# Mutating a minibinder against elongation factor Tu

The target is elongation factor Tu from Gammaproteobacteria, possibly just one domain of it. The site is a surface of strands and loops with a short helical stretch at one edge, and an 89-residue minibinder faces it with helices 3 and 4.

Target sequence: MSFTILAEVEVIKVEHKDCLARFASGARPTISYKGLEVSGSSFASCAINLGDVEEAFPGDKLEIEIGFLNPELHESLMYVGLEFGLYAGPWMIAKGTVSLLSNSI

Starting binder: GDEGTFSAIKSYIDIIKKEKNSKIIKKLLKLVDSLIKLLVEADNQELIDKSLEALEKASVTAKEELKPNFFDVMSNANLAMLQKEAQNQ

In silico complex, binder last:
Amino acid sequence: MSFTILAEVEVIKVEHKDCLARFASGARPTISYKGLEVSGSSFASCAINLGDVEEAFPGDKLEIEIGFLNPELHESLMYVGLEFGLYAGPWMIAKGTVSLLSNSI
Amino acid sequence: GDEGTFSAIKSYIDIIKKEKNSKIIKKLLKLVDSLIKLLVEADNQELIDKSLEALEKASVTAKEELKPNFFDVMSNANLAMLQKEAQNQ
């Protein structure tokens, strides 16, 4: 797991009884950077890390790190300024913009 | 057990990668969805991650009309994990 991104995200309030999204480190939201219309490797399960922040709530804006299960599929598609959504089920629970691309050798 | 569930998931994903009939692929994806949810109930994060990893790789070469079906399985797994976590809180 060598490729990660840093992103500025805004947590979204979803007004649905079945949306139980908890925005905290270790969550596995689904990232989509072309909405629900997908082509190629534009969506995936990912892992989020909020750093020192324990949990974020609707309306919060914060920088998070995002990791991928298949990093090689996303590395060539990601760029600073890319907009994306994070999903739980059918609901967008956060939106974000890539601020930094990170690789370790 | 969990290893048997994961073995079934891998077998269905292998079939999905070779199958050309979209209706059959959609049915197989529903089976994968159900099997991943069994791993969620068992709280087996390693096998959940391995299943999602394999499913994502299969989605790359899938027909565009089927990509939403792959998205749904992945995102439903996340929702199931969150729902289980909320029950434990």
């Amino acid at each position: 797991m060598s490729f990660t991104i840093l992103a500025e995200v805004e947590v979204i309030k979803v007004e649905h009884k079945d949306c139980l999204a908890r925005f905290a480190s270790g969550a596995r939201p689904t990232i989509s950077y072309k909405g629900l219309e997908v082509s190629g490797s534009s969506f995936a399960s990912c892992a989020i890390n909020l750093g020192d922040v324990e949990e974020a709530f609707p309306g919060d804006k914060l920088e998070i790190e995002i990791g991928f299960l298949n990093p090689e599929l996303h590395e060539s598609l990601m760029y600073v300024g890319l907009e994306f959504g994070l999903y739980a089920g059918p609901w967008m629970i956060a939106k974000g913009t890539v601020s930094l691309l990170s690789n370790s050798i | 057990g969990d290893e048997g569930t994961f073995s079934a998931i891998k077998s269905y994903i292998d079939i999905i990668k070779k199958e050309k009939n979209s209706k059959i692929i959609k049915k197989l994806l529903k089976l994968v969805d159900s099997l991943i949810k069994l791993l969620v109930e068992a709280d087996n994060q390693e096998l959940i991650d391995k299943s999602l990893e394999a499913l994502e790789k299969a989605s790359v070469t899938a027909k565009e009309e089927l990509k939403p079906n792959f998205f749904d399985v992945m995102s439903n797994a996340n929702l199931a994990m969150l729902q289980k976590e909320a029950q434990n809180q």

All structures and outcomes here are computed predictions about the interface, not measurements. Mutations are always in the binder, and each variant is built from and compared with the best design so far, called the template.

## L79K and A86L

In helix 4, L79 rests against target G89 and W91, while A86 only grazes target L20.

Predicted affinity for this variant drops sharply. It has no reliable docked position, so its contacts are unknown. A charge beside the tryptophan is a plausible problem, but neither mutation is tested alone.

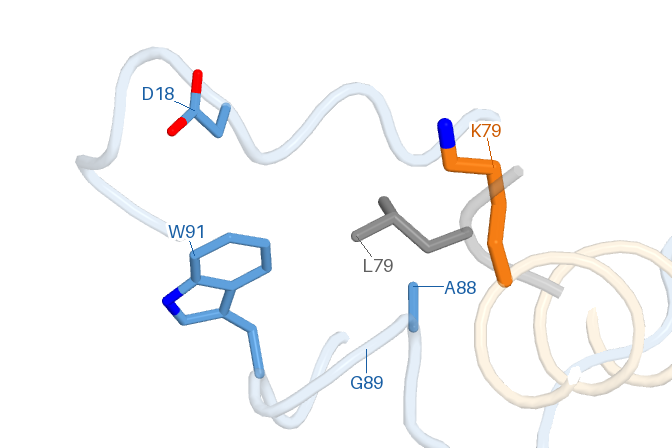
L79K overlaid on the template's pose near target D18, A88, G89 and W91, with the old side chain gray, the new one orange and target residues blue. These views use one predicted model apiece and draw its polar contacts as dashes; the text follows the consensus of the predictions, so the two can differ.

## E56F, E64D, N78K and L79V

E56, in helix 3, touches target A44 and L73 and hydrogen-bonds to target N70 and H74. In helix 4, E64 brushes target S39 and G40, N78 bonds to the backbone of target R28 and Y87, and L79 meets target W91.

The variant is predicted to bind far less tightly than the template, and its placement is uncertain. Phenylalanine cannot make glutamate's hydrogen bonds, and K78 would bring positive charge near target R28; either could contribute.

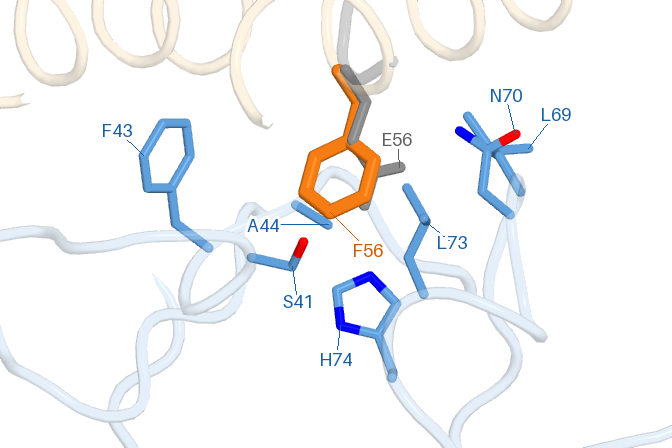
E56F overlaid on the template's pose near target A44, N70, L73 and H74.

## E53Q and K67F

E53, in helix 3, lies against target L69 and bonds through its backbone to target N70. K67, in helix 4, touches target F43.

Given these mutations, the variant is expected to surpass the template by a wide margin. Q53 adds hydrogen bonds to target N70 and the L69 backbone, while F67 spreads over target V38, S39, G40 and F43. An amide can donate hydrogen bonds where a carboxylate cannot, and the ring covers more surface, so either may help. Both are carried forward.

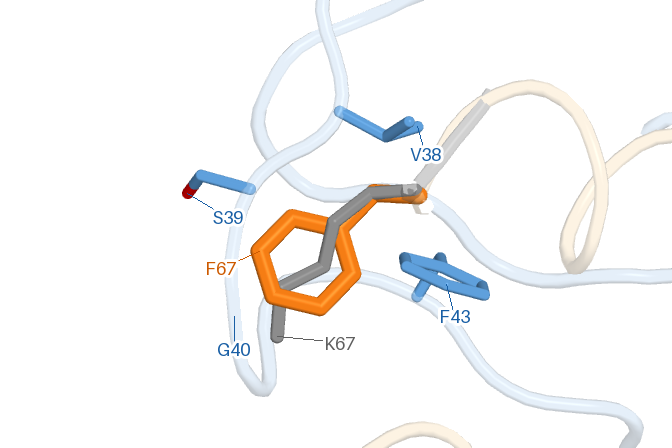
K67F beside target V38, S39, G40 and F43.

## L82G and A86R

Near the end of helix 4, L82 lightly touches target L20, R22 and A88, and A86 now sits against target L20.

Predicted binding trails that of the template. R86 gains a hydrogen bond to the target L20 backbone, but G82 hardly reaches the target, and N78 loses its bond to target Y87. Glycine's tendency to loosen helices may outweigh the gain.

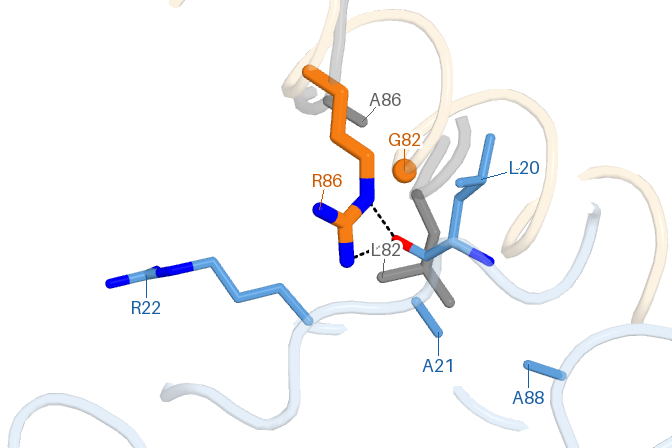
A86R and L82G beside target L20, A21, R22 and A88.

## K57D and L82D

K57, in helix 3, leans on target N70, and L82 skims the target surface around L20 and A88.

The pair reduces predicted affinity. D57 nearly loses target N70, D82 touches target A21, and binder L52 comes away from target S45 and L69. Aspartate is short and a poor helix former, which could matter at either position.

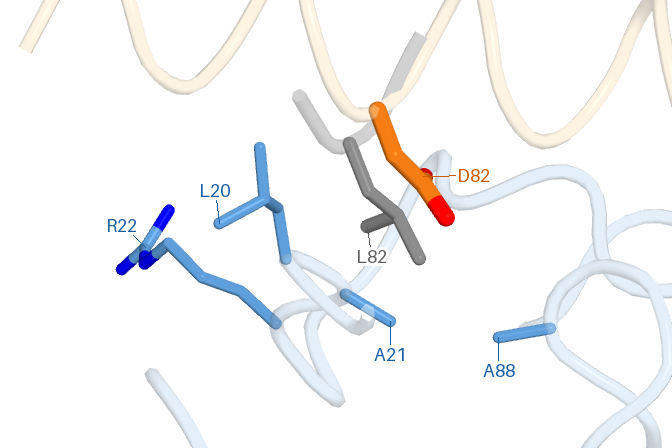
L82D beside target L20, A21, R22 and A88.

## F71V and S75T

F71, in helix 4, nestles among target T30, L36, V38, F43 and Y87. One turn along, S75 hydrogen-bonds to target T30 and G89.

Predicted affinity falls steeply. V71 keeps only target F43, and T75 touches target G89 without the hydrogen bonds. Valine is probably too small for this largely hydrophobic patch, and threonine's extra methyl may hinder a close approach to the loop.

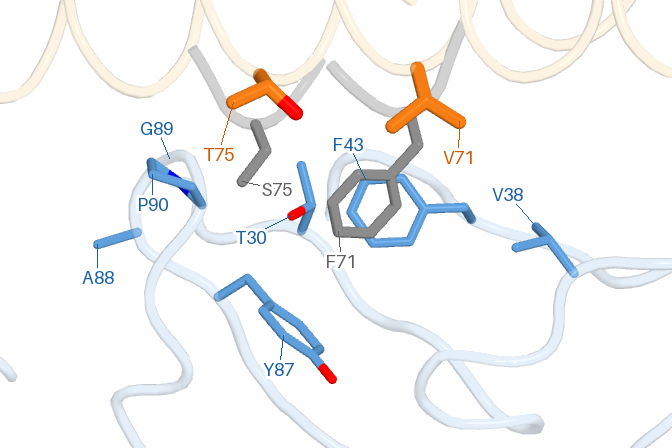
F71V and S75T beside target T30, V38, F43, Y87 and G89.

## L52E, E56M, F70L and S75V

In helix 3, L52 touches target S45 and L69, and E56 bonds to target N70 and H74. In helix 4, F70 lies against target F43, and S75 bonds to target G89.

This variant is expected to bind much more weakly, and the model cannot place it with confidence. M56 and V75 both remove side-chain hydrogen bonding, a likely cost, though four simultaneous changes obscure the cause.

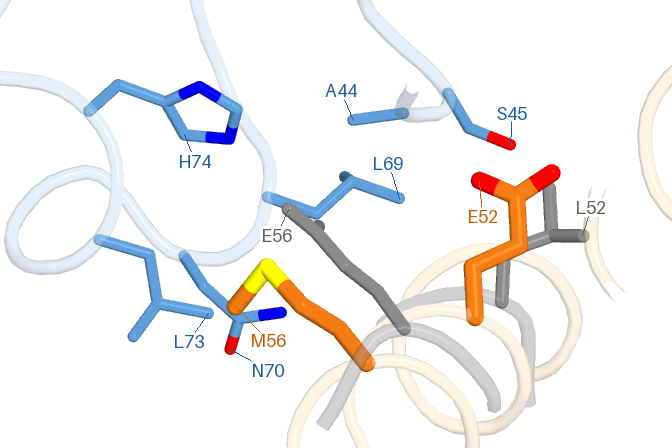
E56M and L52E overlaid on the template's pose near target S45, L69, N70 and H74.

## K57Y and M74F

K57 touches target N70, while M74, in helix 4, lies across target F43 and A44.

With these mutations, predicted binding falls far short of the template's. Y57 gains target L73 and a hydrogen bond to target E72, but F74 loses target A44, and binder L52 and P68 lose contacts too. A rigid ring may fit less well than flexible methionine, although the tyrosine could also be responsible.

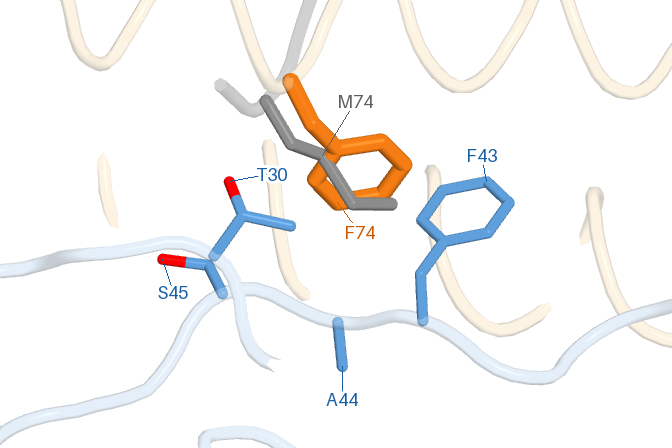
M74F beside target T30, F43, A44 and S45.

## N78S

N78, midway along helix 4, touches target R28 and P29 and bonds to the target Y87 backbone.

Modelled binding surpasses that of the template. S78 hydrogen-bonds to the backbone of target R28 and T30 and to the T30 side chain, while touching target P29 and A88. The binder's M74 backbone also gains a bond to target T30. The smaller side chain probably lets the helix settle closer, and N78S is carried forward.

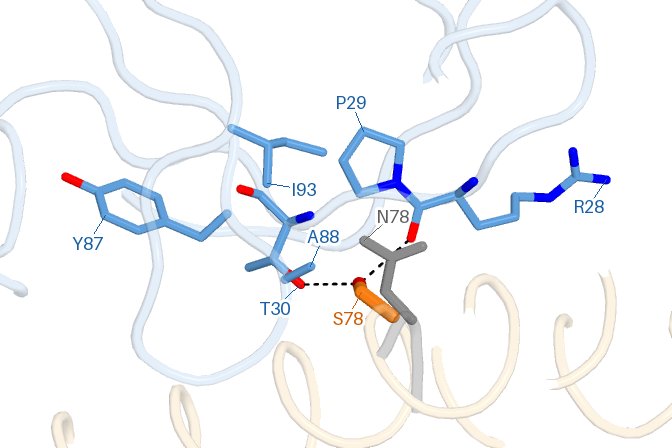
N78S beside target R28, P29, T30, Y87 and A88.

## Q45D, K57Y, F67K and S78D

Q45, in helix 3, just reaches target R28, and K57 touches target N70. F67 covers the target's V38 to G40 loop and F43, while S78 bonds to target R28 and T30.

The combination greatly reduces predicted affinity. D45 forms a salt bridge with target R28, Y57 bonds to target E72, and K67 to the target G40 backbone. However, D78 loses serine's hydrogen bonds, and F71 slips off target T30 and Y87. A carboxylate may be poorly suited to the snug space at 78.

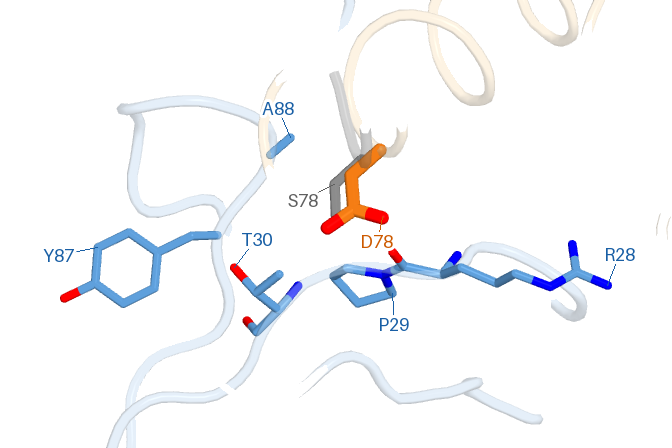
S78D beside target R28, P29, T30, Y87 and A88.

## Q45E, E56H, F70Y and L82T

Q45 grazes target R28, E56 bonds to target N70 and H74, F70 touches target F43, and L82 meets target A21.

Predicted affinity goes down a long way. E45, Y70 and T82 make no consistent contact, and H56 merely brushes target F43. The binder appears to shift, perhaps because the glutamate's hydrogen bonds no longer hold helix 3 in place.

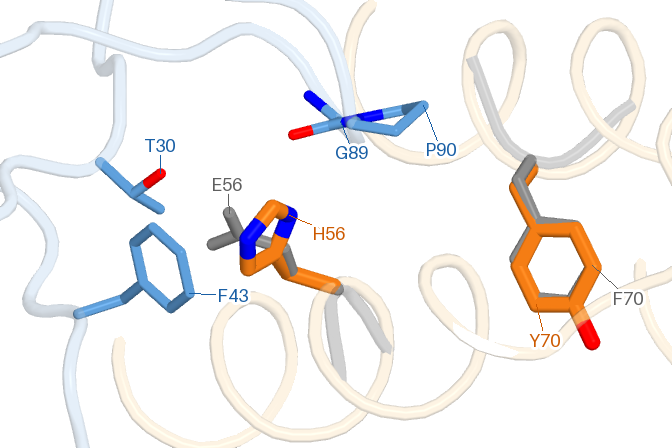
E56H and F70Y near target T30, F43, G89 and P90, with the old binder overlaid on the new pose.

## F71R

F71 occupies the patch formed by target T30, L36, V38, F43 and Y87.

The variant is predicted to bind less tightly than the template. R71 retains only target F43, as valine did. This single mutation suggests that length is no substitute for a broad, nonpolar ring here.

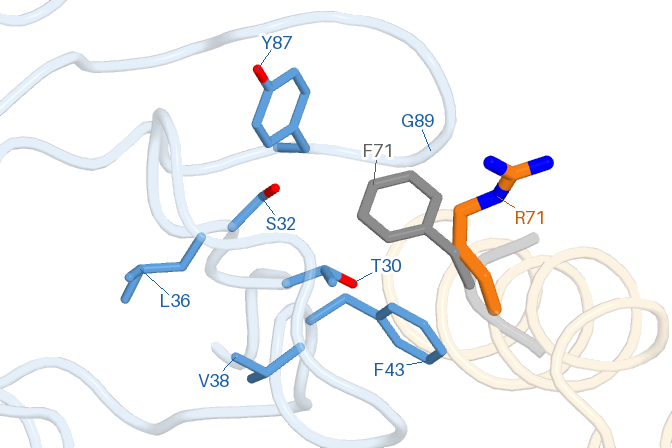
F71R beside target T30, L36, V38, F43 and Y87.

## F67K, L79P, L82Q and Q83E

All four sit in helix 4. F67 covers target V38 and F43, L79 touches target A88, G89 and W91, L82 meets target A21, and Q83 bonds to the target D18 backbone.

Given these changes, the variant is expected to fall well below the template, and no dependable binding geometry emerges. Proline is the main suspect because it disrupts helices, though E83 may also repel target D18.

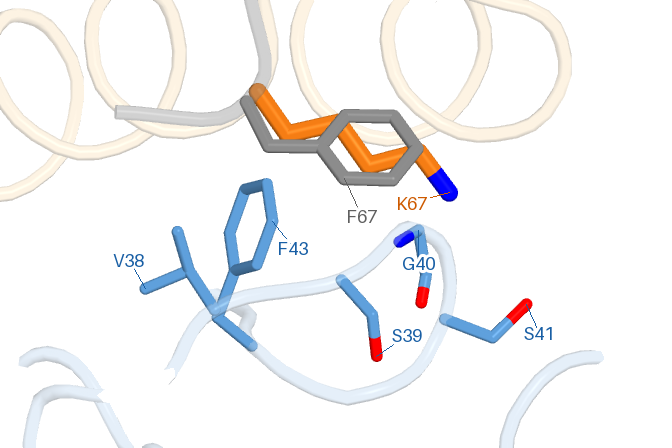
F67K overlaid on the template's pose near target V38, S39, G40 and F43.

## T5I, F67K, L82F and A86L

T5, in helix 1, makes no lasting target contact. F67 covers the loop around target S39, L82 touches target A21, and A86 touches target L20.

Predicted binding exceeds that of the template. F82 reaches target A21, A27, P29, A88 and I93, L86 stays against target L20, and I5 remains off the interface. K67 keeps the ring's contacts and bonds to the target G40 backbone, so 67 need not be aromatic. Wider hydrophobic coverage may help, but no mutation is isolated. All four are carried forward.

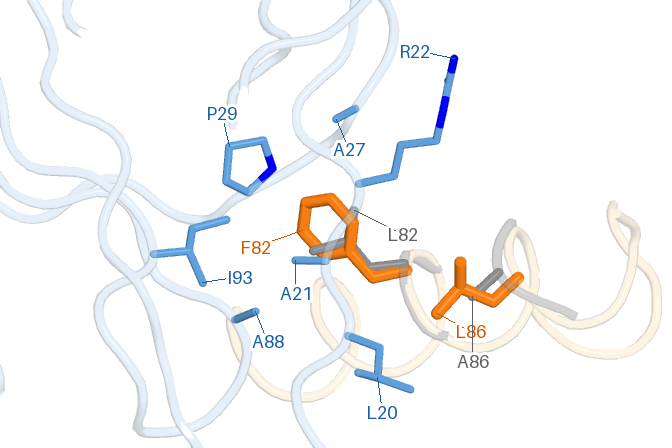
L82F and A86L beside target L20, A21, A27, P29, A88 and I93.

## Q45R, L52Q, E64Q and M74N

Q45 now rests on target R28, and L52 skims target S45 and L69. E64 bonds to the target G40 backbone, and M74 spans target F43, A44 and S45.

These mutations sharply reduce predicted affinity and leave the docking unresolved. R45 could repel target R28, and asparagine probably cannot replace methionine's long, nonpolar side chain.

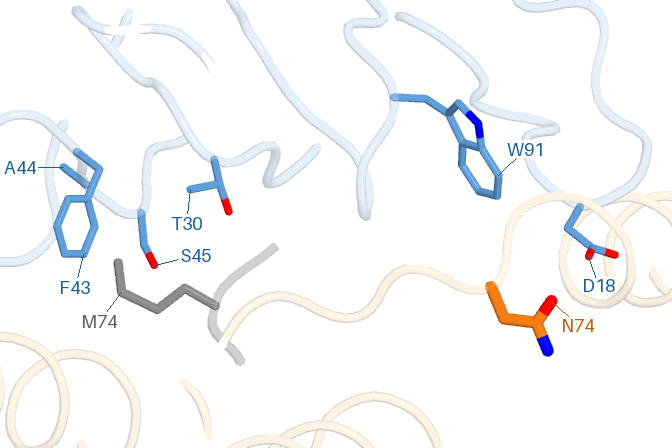
M74N overlaid on the template's pose near target T30, F43, A44 and S45.

## F82Q

F82 contacts target A21, A27, P29, A88 and I93.

Predicted affinity stays about the same. Q82 gives up those contacts but touches target L20 and bonds to its backbone. That may compensate, and it cautions against crediting the previous gain to the ring alone. The template keeps F82.

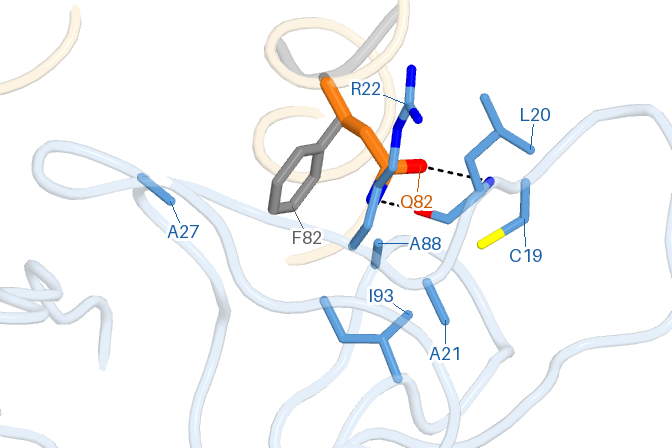
F82Q beside target L20, A21, A27, A88 and I93.

## E56H

E56 touches target A44 and hydrogen-bonds to target N70, H74 and the S45 backbone.

The variant is predicted to bind far less tightly, with no trustworthy placement on the target. This isolates a mutation seen earlier in combination. Histidine probably lacks the reach and the charged, hydrogen-bond-accepting tip that suit this spot.

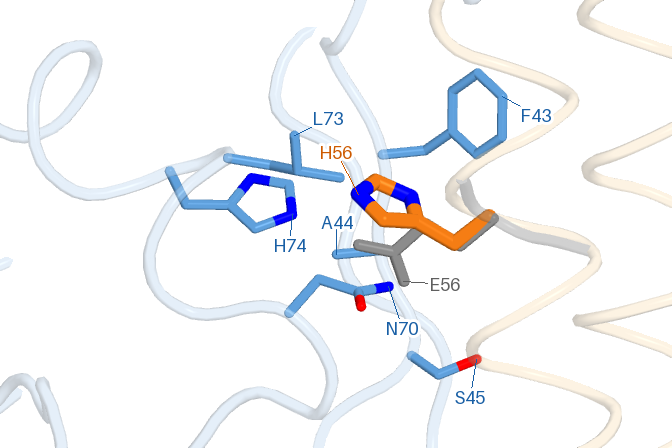
E56H overlaid on the template's pose near target A44, S45, N70 and H74.

## Q53H

Q53 lies against target L69 and bonds to its backbone and to target N70.

Given Q53H, the variant is expected to roughly equal the template. H53 loses the bond to target L69 but still touches it and keeps the bonds to target N70, so either polar side chain seems adequate. Q53 stays.

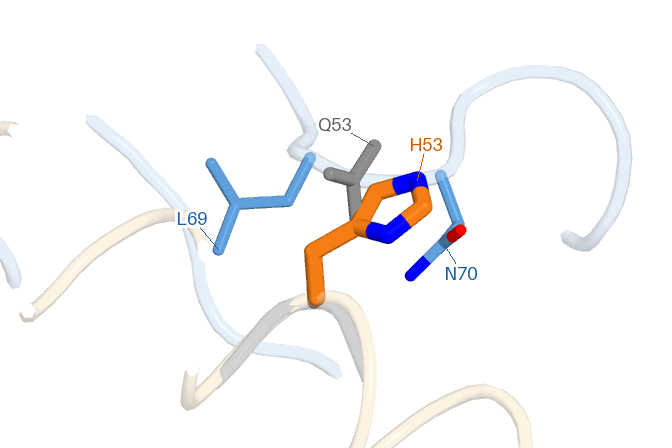
Q53H beside target L69 and N70.

## The resulting design

The best design carries T5I, E53Q, N78S, L82F and A86L, with position 67 back at its original lysine. Its interface is confidently modelled, and it is predicted to bind far better than the starting binder.

Final binder: GDEGIFSAIKSYIDIIKKEKNSKIIKKLLKLVDSLIKLLVEADNQELIDKSLQALEKASVTAKEELKPNFFDVMSNASLAMFQKELQNQ

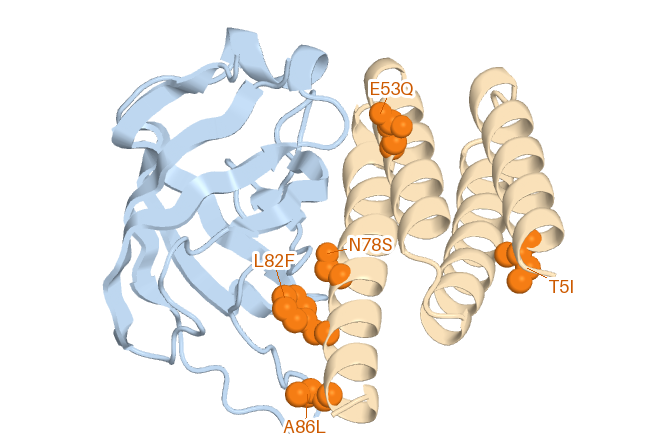
The final complex, with the target pale blue, the binder pale orange and side chains that differ from the start as orange spheres.

## What this target wants from a binder

The predictions most clearly favor glutamate at binder position 56, bonding to target N70 and H74; phenylalanine at 71, against the patch around target F43 and Y87; and small, polar serine at 78, beside target R28 and T30. Single mutations support all three.

Evidence from combined mutations also favors keeping flexible M74 across target F43 to S45, small S75 at target G89, and hydrophobic L79 against target W91. D49 and E85 form modelled salt bridges with target R28 and R22, but neither is tested.

There is more freedom at 53 (glutamine or histidine), 67 (lysine or phenylalanine) and 82 (phenylalanine or glutamine). The predictions argue against replacing E56 or F71 and, less directly, against charge at 78 or 79 and glycine or proline within helix 4. A new hydrogen bond or salt bridge at the rim is not expected to make up for lost central contacts.